# Side-chain changes in a minibinder against a Caldisphaera transcriptional regulator

The binder covers a mostly helical surface of a transcriptional regulator from Caldisphaera. This surface runs from the target's N-terminus across a nonpolar patch of leucine, isoleucine and cysteine, bordered by glutamates and lysines. The 81-residue binder lays two helices against it.

Target sequence: MSTIIKDILVYFEEQGPMSPGDVAQKLNVPRYKVLATIQCLSELGFLESLYSRGSYKIYQISLLGKNALERLKSEESLRDILEESLMNENLLKNNEKGKAEA

Starting binder: DEEEEEEEEEEEELRQMRAVYQLLKRRIRLVRRRLARAASSSSSERAKLAKKLKRMTKALKNFKKVLQEEEEEEEEEEEED

Modelled complex:
């Protein structure tokens, strides 16, 4: 079934780079909800900031976001996808920090 | 009786929002720990981590407000803090 998180990711995949306002208008969802969700998805790495000047921001779906969306379209639970991402992020961050020390 | 699909959609929405909230909260803990380990590092590095932490914390706060509005409609038990 459709949820705001899946809808946002689908719309970014279909339309490409957009602002939070463009998304809120299309989905007919209050801007504050869409903006808050996009900001979280960006901080989690599912969306990435392409352009930012003042209050105008453009995001696009990341590779991580595309992978998550494909799994959601295959009816996998978002919780499972995020938990796997968290586990992998912890392992990769530890390894990346070790590698970065060189 | 009432539409089970609608209730399942609302429950799934809340589950997804809670999962996003918890993941970001754990990411903030990692950044906070990095900042603590950088306490003896250059002030420039600490400033970058502090700015990142402030941005992430604001995003979490805004999203928590949205999540709380959805939870008030469901009257569900809260997840462990």
């Amino acid at each position: 079934m459709s949820t705001i998180i899946k809808d946002i990711l689908v719309y970014f995949e279909e339309q490409g780079p957009m602002s939070p306002g463009d998304v809120a208008q299309k989905l007919n969802v209050p801007r504050y909800k869409v903006l808050a969700t996009i900001q979280c998805l960006s901080e989690l790495g599912f969306l990435e900031s392409l352009y930012s000047r003042g209050s105008y921001k453009i995001y696009q779906i990341s590779l991580l976001g595309k992978n998550a969306l494909e799994r959601l379209k295959s009816e996998e639970s978002l919780r499972d996808i995020l938990e796997e991402s968290l586990m992998n992020e912890n392992l990769l961050k530890n390894n990346e920090k070790g590698k970065a020390e060189a | 009786d009432e539409e089970e699909e609608e209730e399942e959609e609302e429950e799934e929405e809340l589950r997804q929002m809670r999962a996003v909230y918890q993941l970001l909260k754990r990411r903030i803990r990692l950044v906070r720990r990095r900042l603590a380990r950088a306490a003896s590092s250059s002030s420039s590095e600490r400033a970058k981590l502090a700015k990142k932490l402030k941005r992430m914390t604001k995003a979490l706060k805004n999203f928590k407000k949205v999540l709380q509005e959805e939870e008030e409609e469901e009257e569900e038990e809260e997840e462990e803090d």

All structures and outcomes here come from computation, not from laboratory measurement. Each candidate is built from the baseline, the best design so far, and compared with it. Target residues are labelled as such, and all others belong to the binder.

## R26K

R26, in helix 1, rests against target L86. Judged against the baseline, the R26K candidate's predicted hold is neither firmer nor looser. Lysine meets the same leucine, probably because both side chains offer a similar aliphatic stem. The change is not kept.

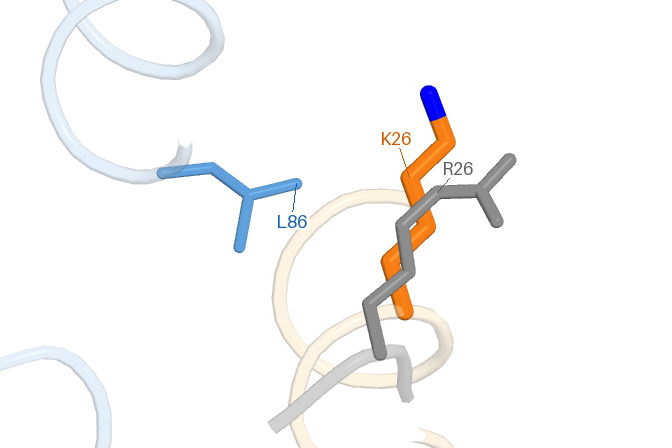
R26K beside target L86, with the old side chain in gray, the new one in orange and the target in blue. Only one of the repeated predictions is pictured each time, with dashes for its possible hydrogen bonds; the text counts only contacts that most of the models share.

## A59H

A59, in helix 2, lies against target Q39. Grafting A59H onto the baseline improves its predicted grip. Histidine keeps that contact and extends to target E43, forming a hydrogen bond. The gain plausibly comes from reaching a carboxylate that alanine cannot engage. A59H joins the baseline.

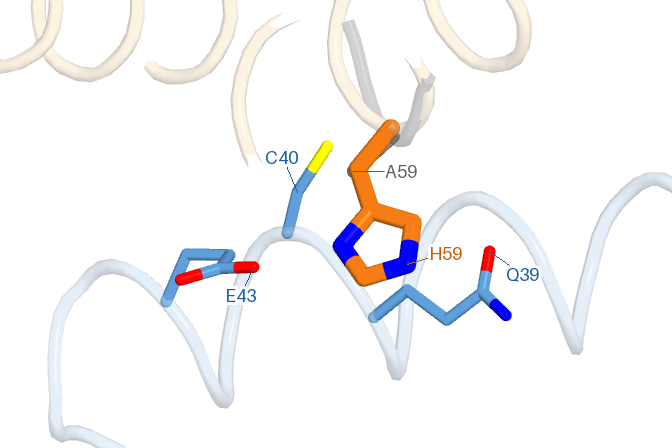
A59H with target Q39, C40 and E43.

## R26K again

In the current baseline, R26 still leans on target L86. If we introduce R26K here, predicted binding holds steady. Lysine again preserves the contact, suggesting that arginine's guanidinium group adds little. The baseline retains R26.

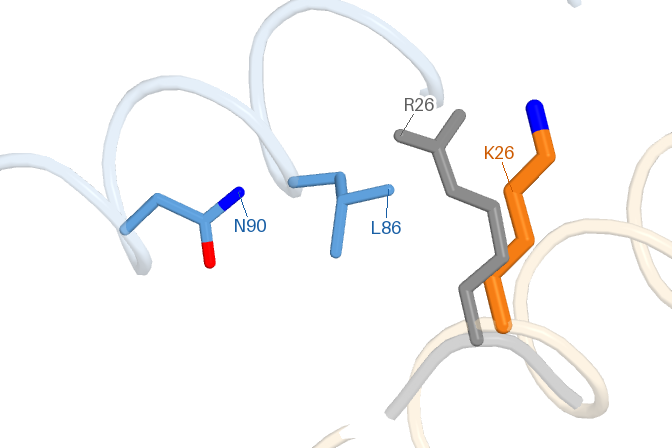
R26K with target L86 and N90.

## E12K+R26Q+F63T

In helix 1, E12 touches target M1 and R26 touches target L86, while F63 in helix 2 covers target A36, T37 and C40. Once E12K+R26Q+F63T is in the sequence, predicted affinity is far lower.

Q26 still meets the leucine, but K12 has no lasting partner and T63 only grazes target A36 and C40. L24 also loses target L44. Replacing a broad aromatic ring with a short polar group probably leaves the interface underfilled, although no change is tested alone here. All three are dropped.

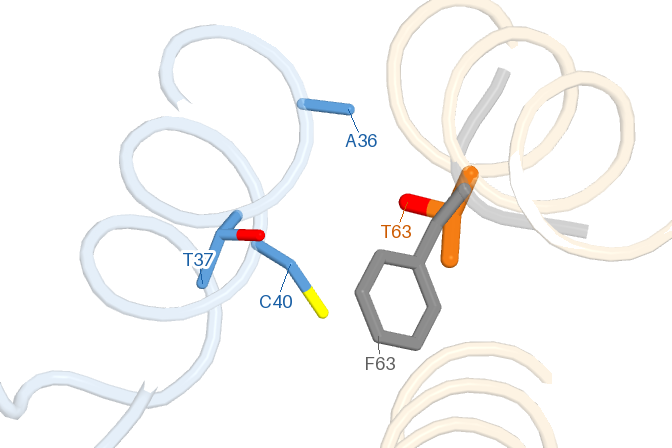
F63T with target A36, T37 and C40.

## E12V+R27K+N62D

E12 touches target M1, and N62 in helix 2 skims target A36 and Q39. R27, in helix 1, lies along target L44 and L86, hydrogen-bonds to target S85 and the target L44 backbone, and forms a salt bridge with target E89. Built from the baseline, the E12V+R27K+N62D candidate is predicted to be neither stronger nor weaker.

V12 meets target T3, D62 remains marginal, and K27 exchanges arginine's network for a hydrogen bond to the target E43 backbone. The contacts do not explain why that loss is tolerated. The baseline stands.

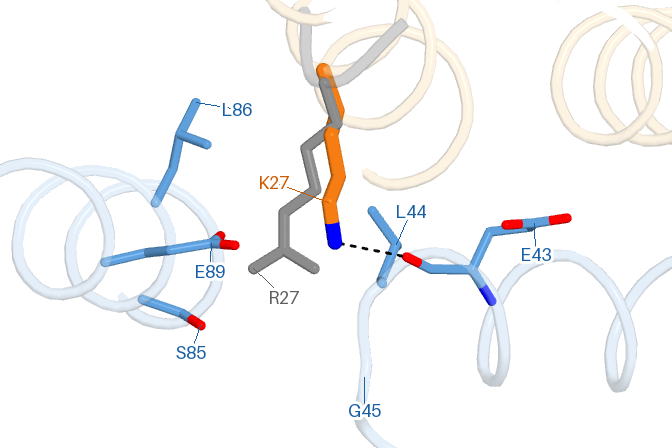
R27K with target E43, L44, S85, L86 and E89.

## F63Q

The ring of F63 spans target A36, T37 and C40, along one face of a helix. In the F63Q candidate, the modelled interaction is weakened. Glutamine retains only target C40, which V20 now also touches. This single change suggests that a flexible polar side chain cannot replace the ring's broad nonpolar contact, in line with the earlier threonine candidate. F63 stays.

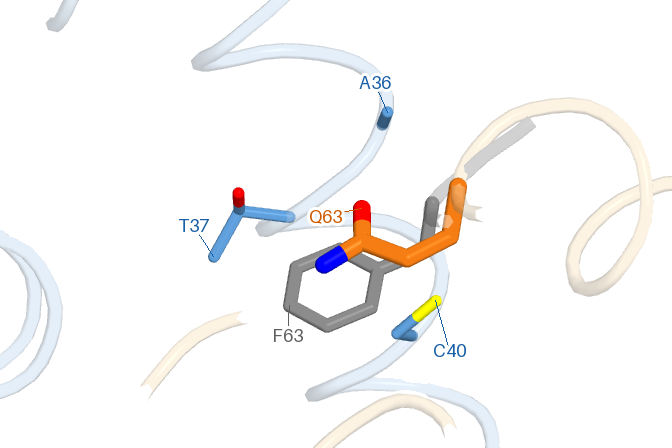
F63Q with target A36, T37 and C40.

## R32K+E70D+E74V

E70, in helix 2, forms a salt bridge with target K33, whereas R32 in helix 1 and E74 in helix 2 have no consistent target partner. Against the baseline, the predicted hold of R32K+E70D+E74V is about the same. The shorter aspartate keeps the bridge, and K32 and V74 stay off the interface, which probably accounts for the tolerance even though E69 loses its packing against target Y32. None is adopted.

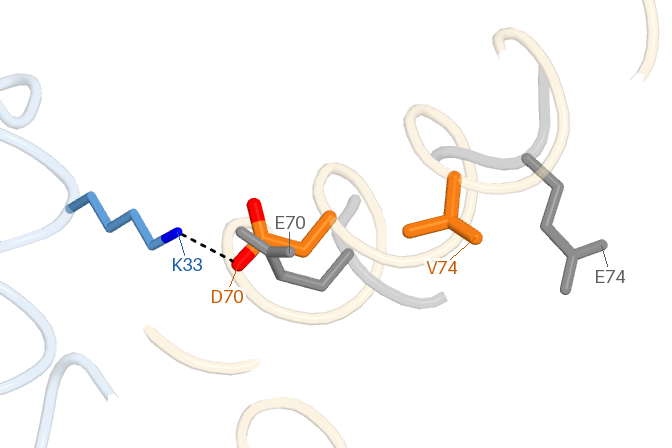
E70D+E74V with target K33.

## R55L+E69M+E70L

Along helix 2, R55 and E70 form salt bridges with target E43 and K33 respectively, and E69 lies against target Y32 and hydrogen-bonds to it. Grafting R55L+E69M+E70L onto the baseline loosens its predicted grip.

M69 and L70 still touch their partners, and L55 just brushes target E43, but the bridges and the hydrogen bond are gone. Nonpolar contact seems a poor substitute along this polar edge, though the individual costs are unresolved. The set is discarded.

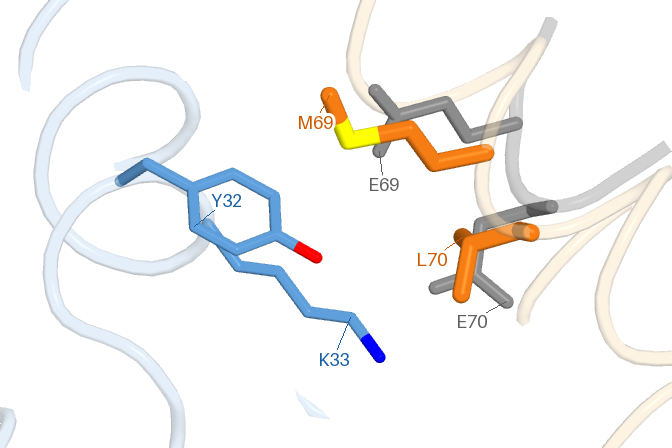
E69M+E70L with target Y32 and K33.

## E8Q

E8, early in helix 1, makes no persistent contact with the target. If we introduce E8Q, computed binding stays level. Glutamine only brushes target M1, so the position appears too peripheral for its charge to matter much. E8 remains.

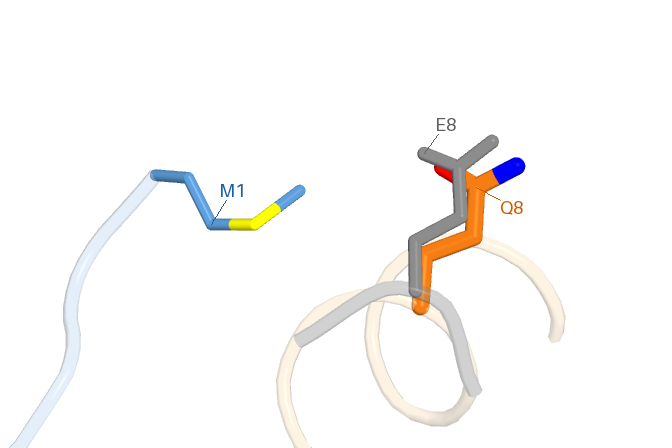
E8Q with target M1.

## Q16M+M17I+M56E

In helix 1, Q16 hydrogen-bonds to target T3 and touches target L78, while M17 grazes target I5. M56, in helix 2, rests on target E43. With Q16M+M17I+M56E in the sequence, expected affinity is lower.

M16 contacts target T3, I5 and L78 without the hydrogen bond, and I17 meets target I4. E56 places a negative charge beside target E43. Nearby, L24 loses target E43, R26 loses target L86, and R27 loses its backbone hydrogen bond. Repulsion and lost hydrogen bonds may both contribute. The baseline is unchanged.

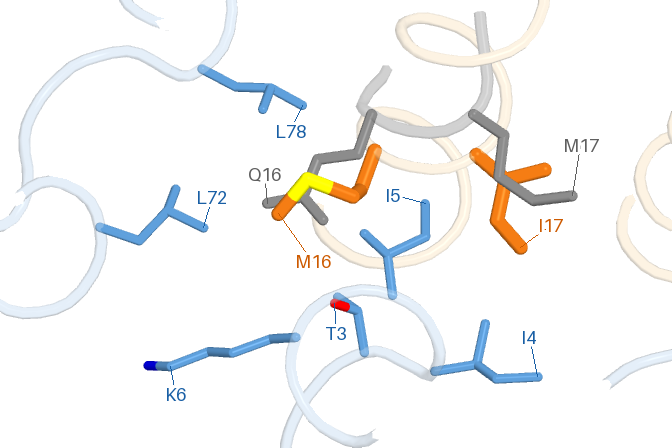
Q16M+M17I with target T3, I4, I5 and L78.

## E9R+E13L+V20L

In helix 1, E9 skims target M1, and E13 contacts target T3 and I4, hydrogen-bonding to the latter's backbone. V20 sits loosely among target I5, C40, L44, L78 and L82. Built from the baseline, E9R+E13L+V20L is predicted to be by far the weaker binder.

R9 bonds to the target L27 backbone, L13 meets target I4, V29 and K33, and L20 presses against target I5, C40, L41 and L82. The hydrogen bond from position 13 disappears, and Q16 switches its bonding from target T3 to the backbone of target I4 and I5. The changes may together displace the target's N-terminal segment, at a cost the new contacts do not repay. They are not kept.

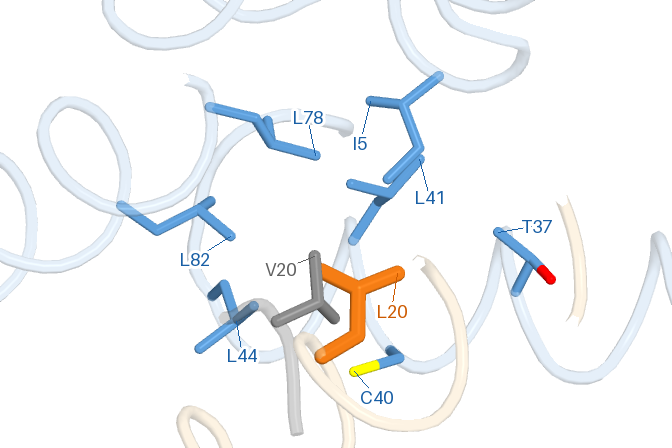
V20L among target I5, C40, L41, L44, L78 and L82.

## L23A+R27K+M56K

L23, in helix 1, nestles against target L44, L82 and L86. R27 engages target L44, S85, L86 and E89, and M56 rests on target E43. In the L23A+R27K+M56K candidate, the modelled interaction is strengthened.

K56 adds a salt bridge to target E43. K27 bonds to that residue's backbone while keeping target L86 and the bridge to target E89. A23 still touches target L44 and L82, and V20 settles against target I5 and C40, although L24 loses target L44.

Charge pairing at position 56 is a plausible cause, consistent with the decline in the candidate carrying M56E. The smaller alanine might also let helix 1 sit closer. Neither effect is isolated, and all three changes enter the baseline.

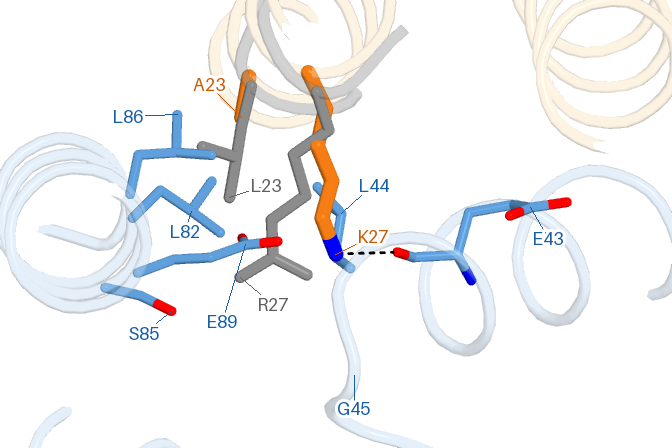
L23A+R27K with target E43, L44, L82, L86 and E89.

## L30M

L30, further along helix 1, touches target N90. Judged against the baseline, the L30M candidate's computed hold is neither firmer nor looser. Methionine also reaches target E89, but nonpolar contact with these polar residues probably offers little. L30 stays.

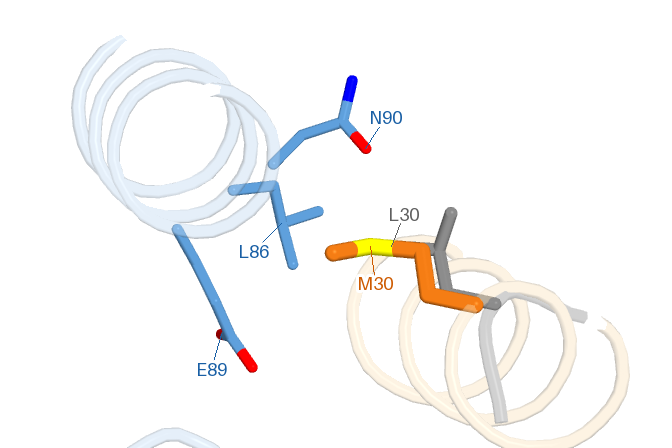
L30M with target L86, E89 and N90.

## L30M+R37A+S40G

L30 meets target N90, R37 in helix 1 sits near the like-charged target K97, and S40 in the loop has no stable target partner. Grafting L30M+R37A+S40G onto the baseline leaves its predicted grip unchanged. M30 again adds target E89, while A37 and G40 stay clear of the target. The repulsion removed is probably weak at this outer edge. None is carried forward.

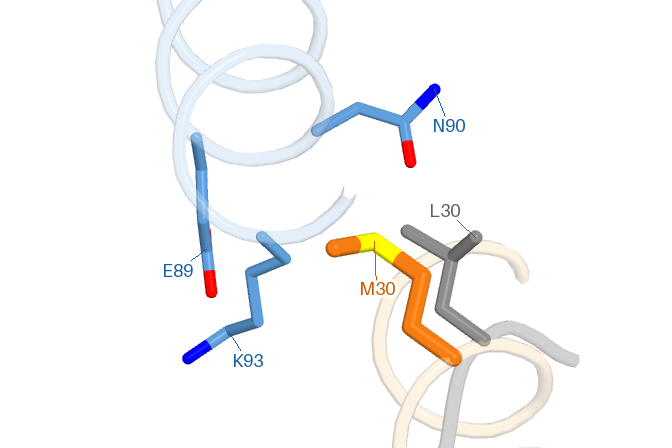
L30M with target E89, N90 and K93.

## E9A

In this baseline, E9 lies against target M1. If we introduce E9A, predicted binding holds steady. Alanine scarcely reaches the methionine, suggesting that this contact at the tip of the target chain contributes little. The baseline keeps E9.

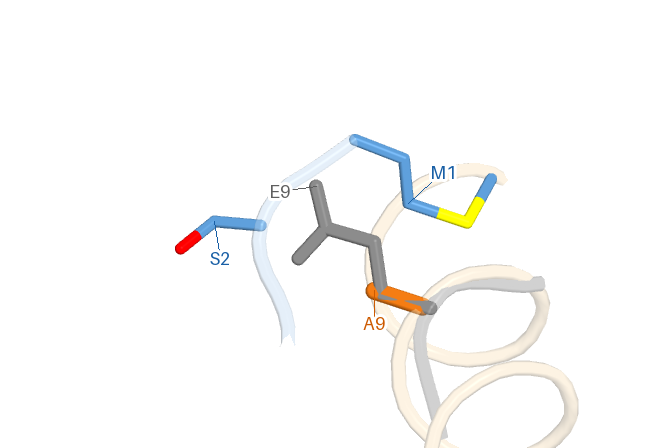
E9A with target M1 and S2.

## L24H+N62S+E69F

L24, in helix 1, contacts target C40 and E43. N62 skims target A36 and Q39, and E69 hydrogen-bonds to target Y32 while lying against it. Once L24H+N62S+E69F is in the sequence, predicted affinity is far lower.

The binder adopts a different pose: H24 meets target L86, S62 touches target C40 and bonds to target E43, and F69 covers target Y32, K33 and A36. A polar histidine may fit poorly in the nonpolar centre, and phenylalanine cannot keep the tyrosine hydrogen bond, but the rearrangement obscures each change's share. The set is dropped.

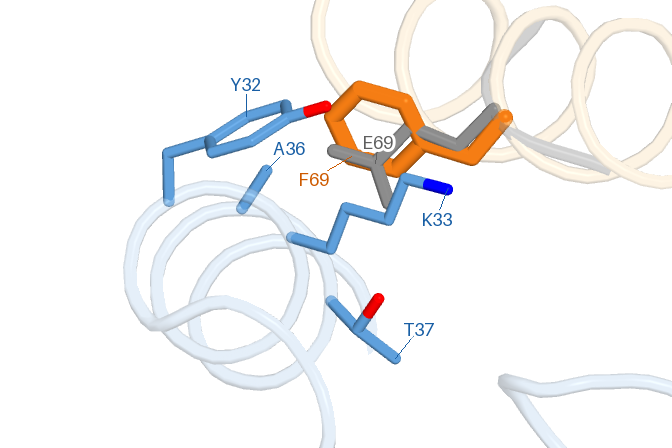
E69F with target Y32, K33, A36 and T37, with the old binder overlaid on the new pose.

## The resulting design

The best design overall carries L23A+R27K+M56K+A59H. It is predicted to bind better than the starting binder, and its interface is modelled with confidence.

Final binder: DEEEEEEEEEEEELRQMRAVYQALKRKIRLVRRRLARAASSSSSERAKLAKKLKRKTKHLKNFKKVLQEEEEEEEEEEEED

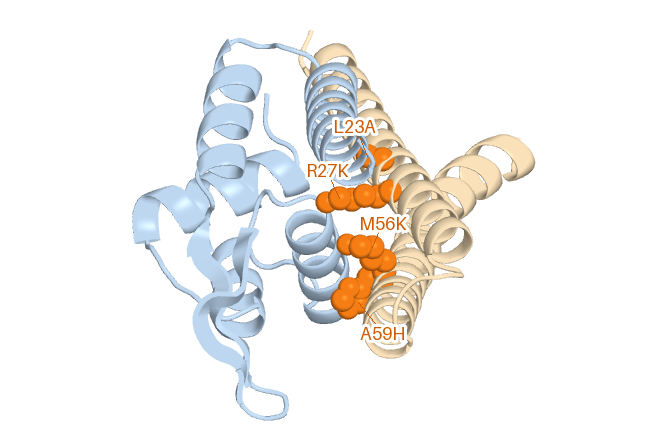
The final complex, with the target in pale blue, the binder in pale orange and the side chains of L23A+R27K+M56K+A59H as orange spheres.

The predictions favor a nonpolar centre flanked by matched polar groups. The clearest preference is a large nonpolar side chain, such as F63, over target A36, T37 and C40. V20, A23 and L24 cover the adjoining patch around target I5, C40, L44 and L82, where a small residue suffices at position 23.

Around target E43, the predictions favor hydrogen-bond donors and positive charge: H59, supported by a single change, and R55 and K56, supported only in combinations. The favored design also keeps polar E13 and Q16 at the target's N-terminus, a basic residue at 27 near target E89, E69 beside target Y32, and an acid at 70 facing target K33.

The predictions argue against a small or polar residue at 63. With less certainty, they disfavor an acid at 56, extra bulk at 20, histidine at 24, and nonpolar replacements at 13, 16, 55, 69 and 70. The single changes tried at 8, 9, 26 and 30 bring no predicted gain.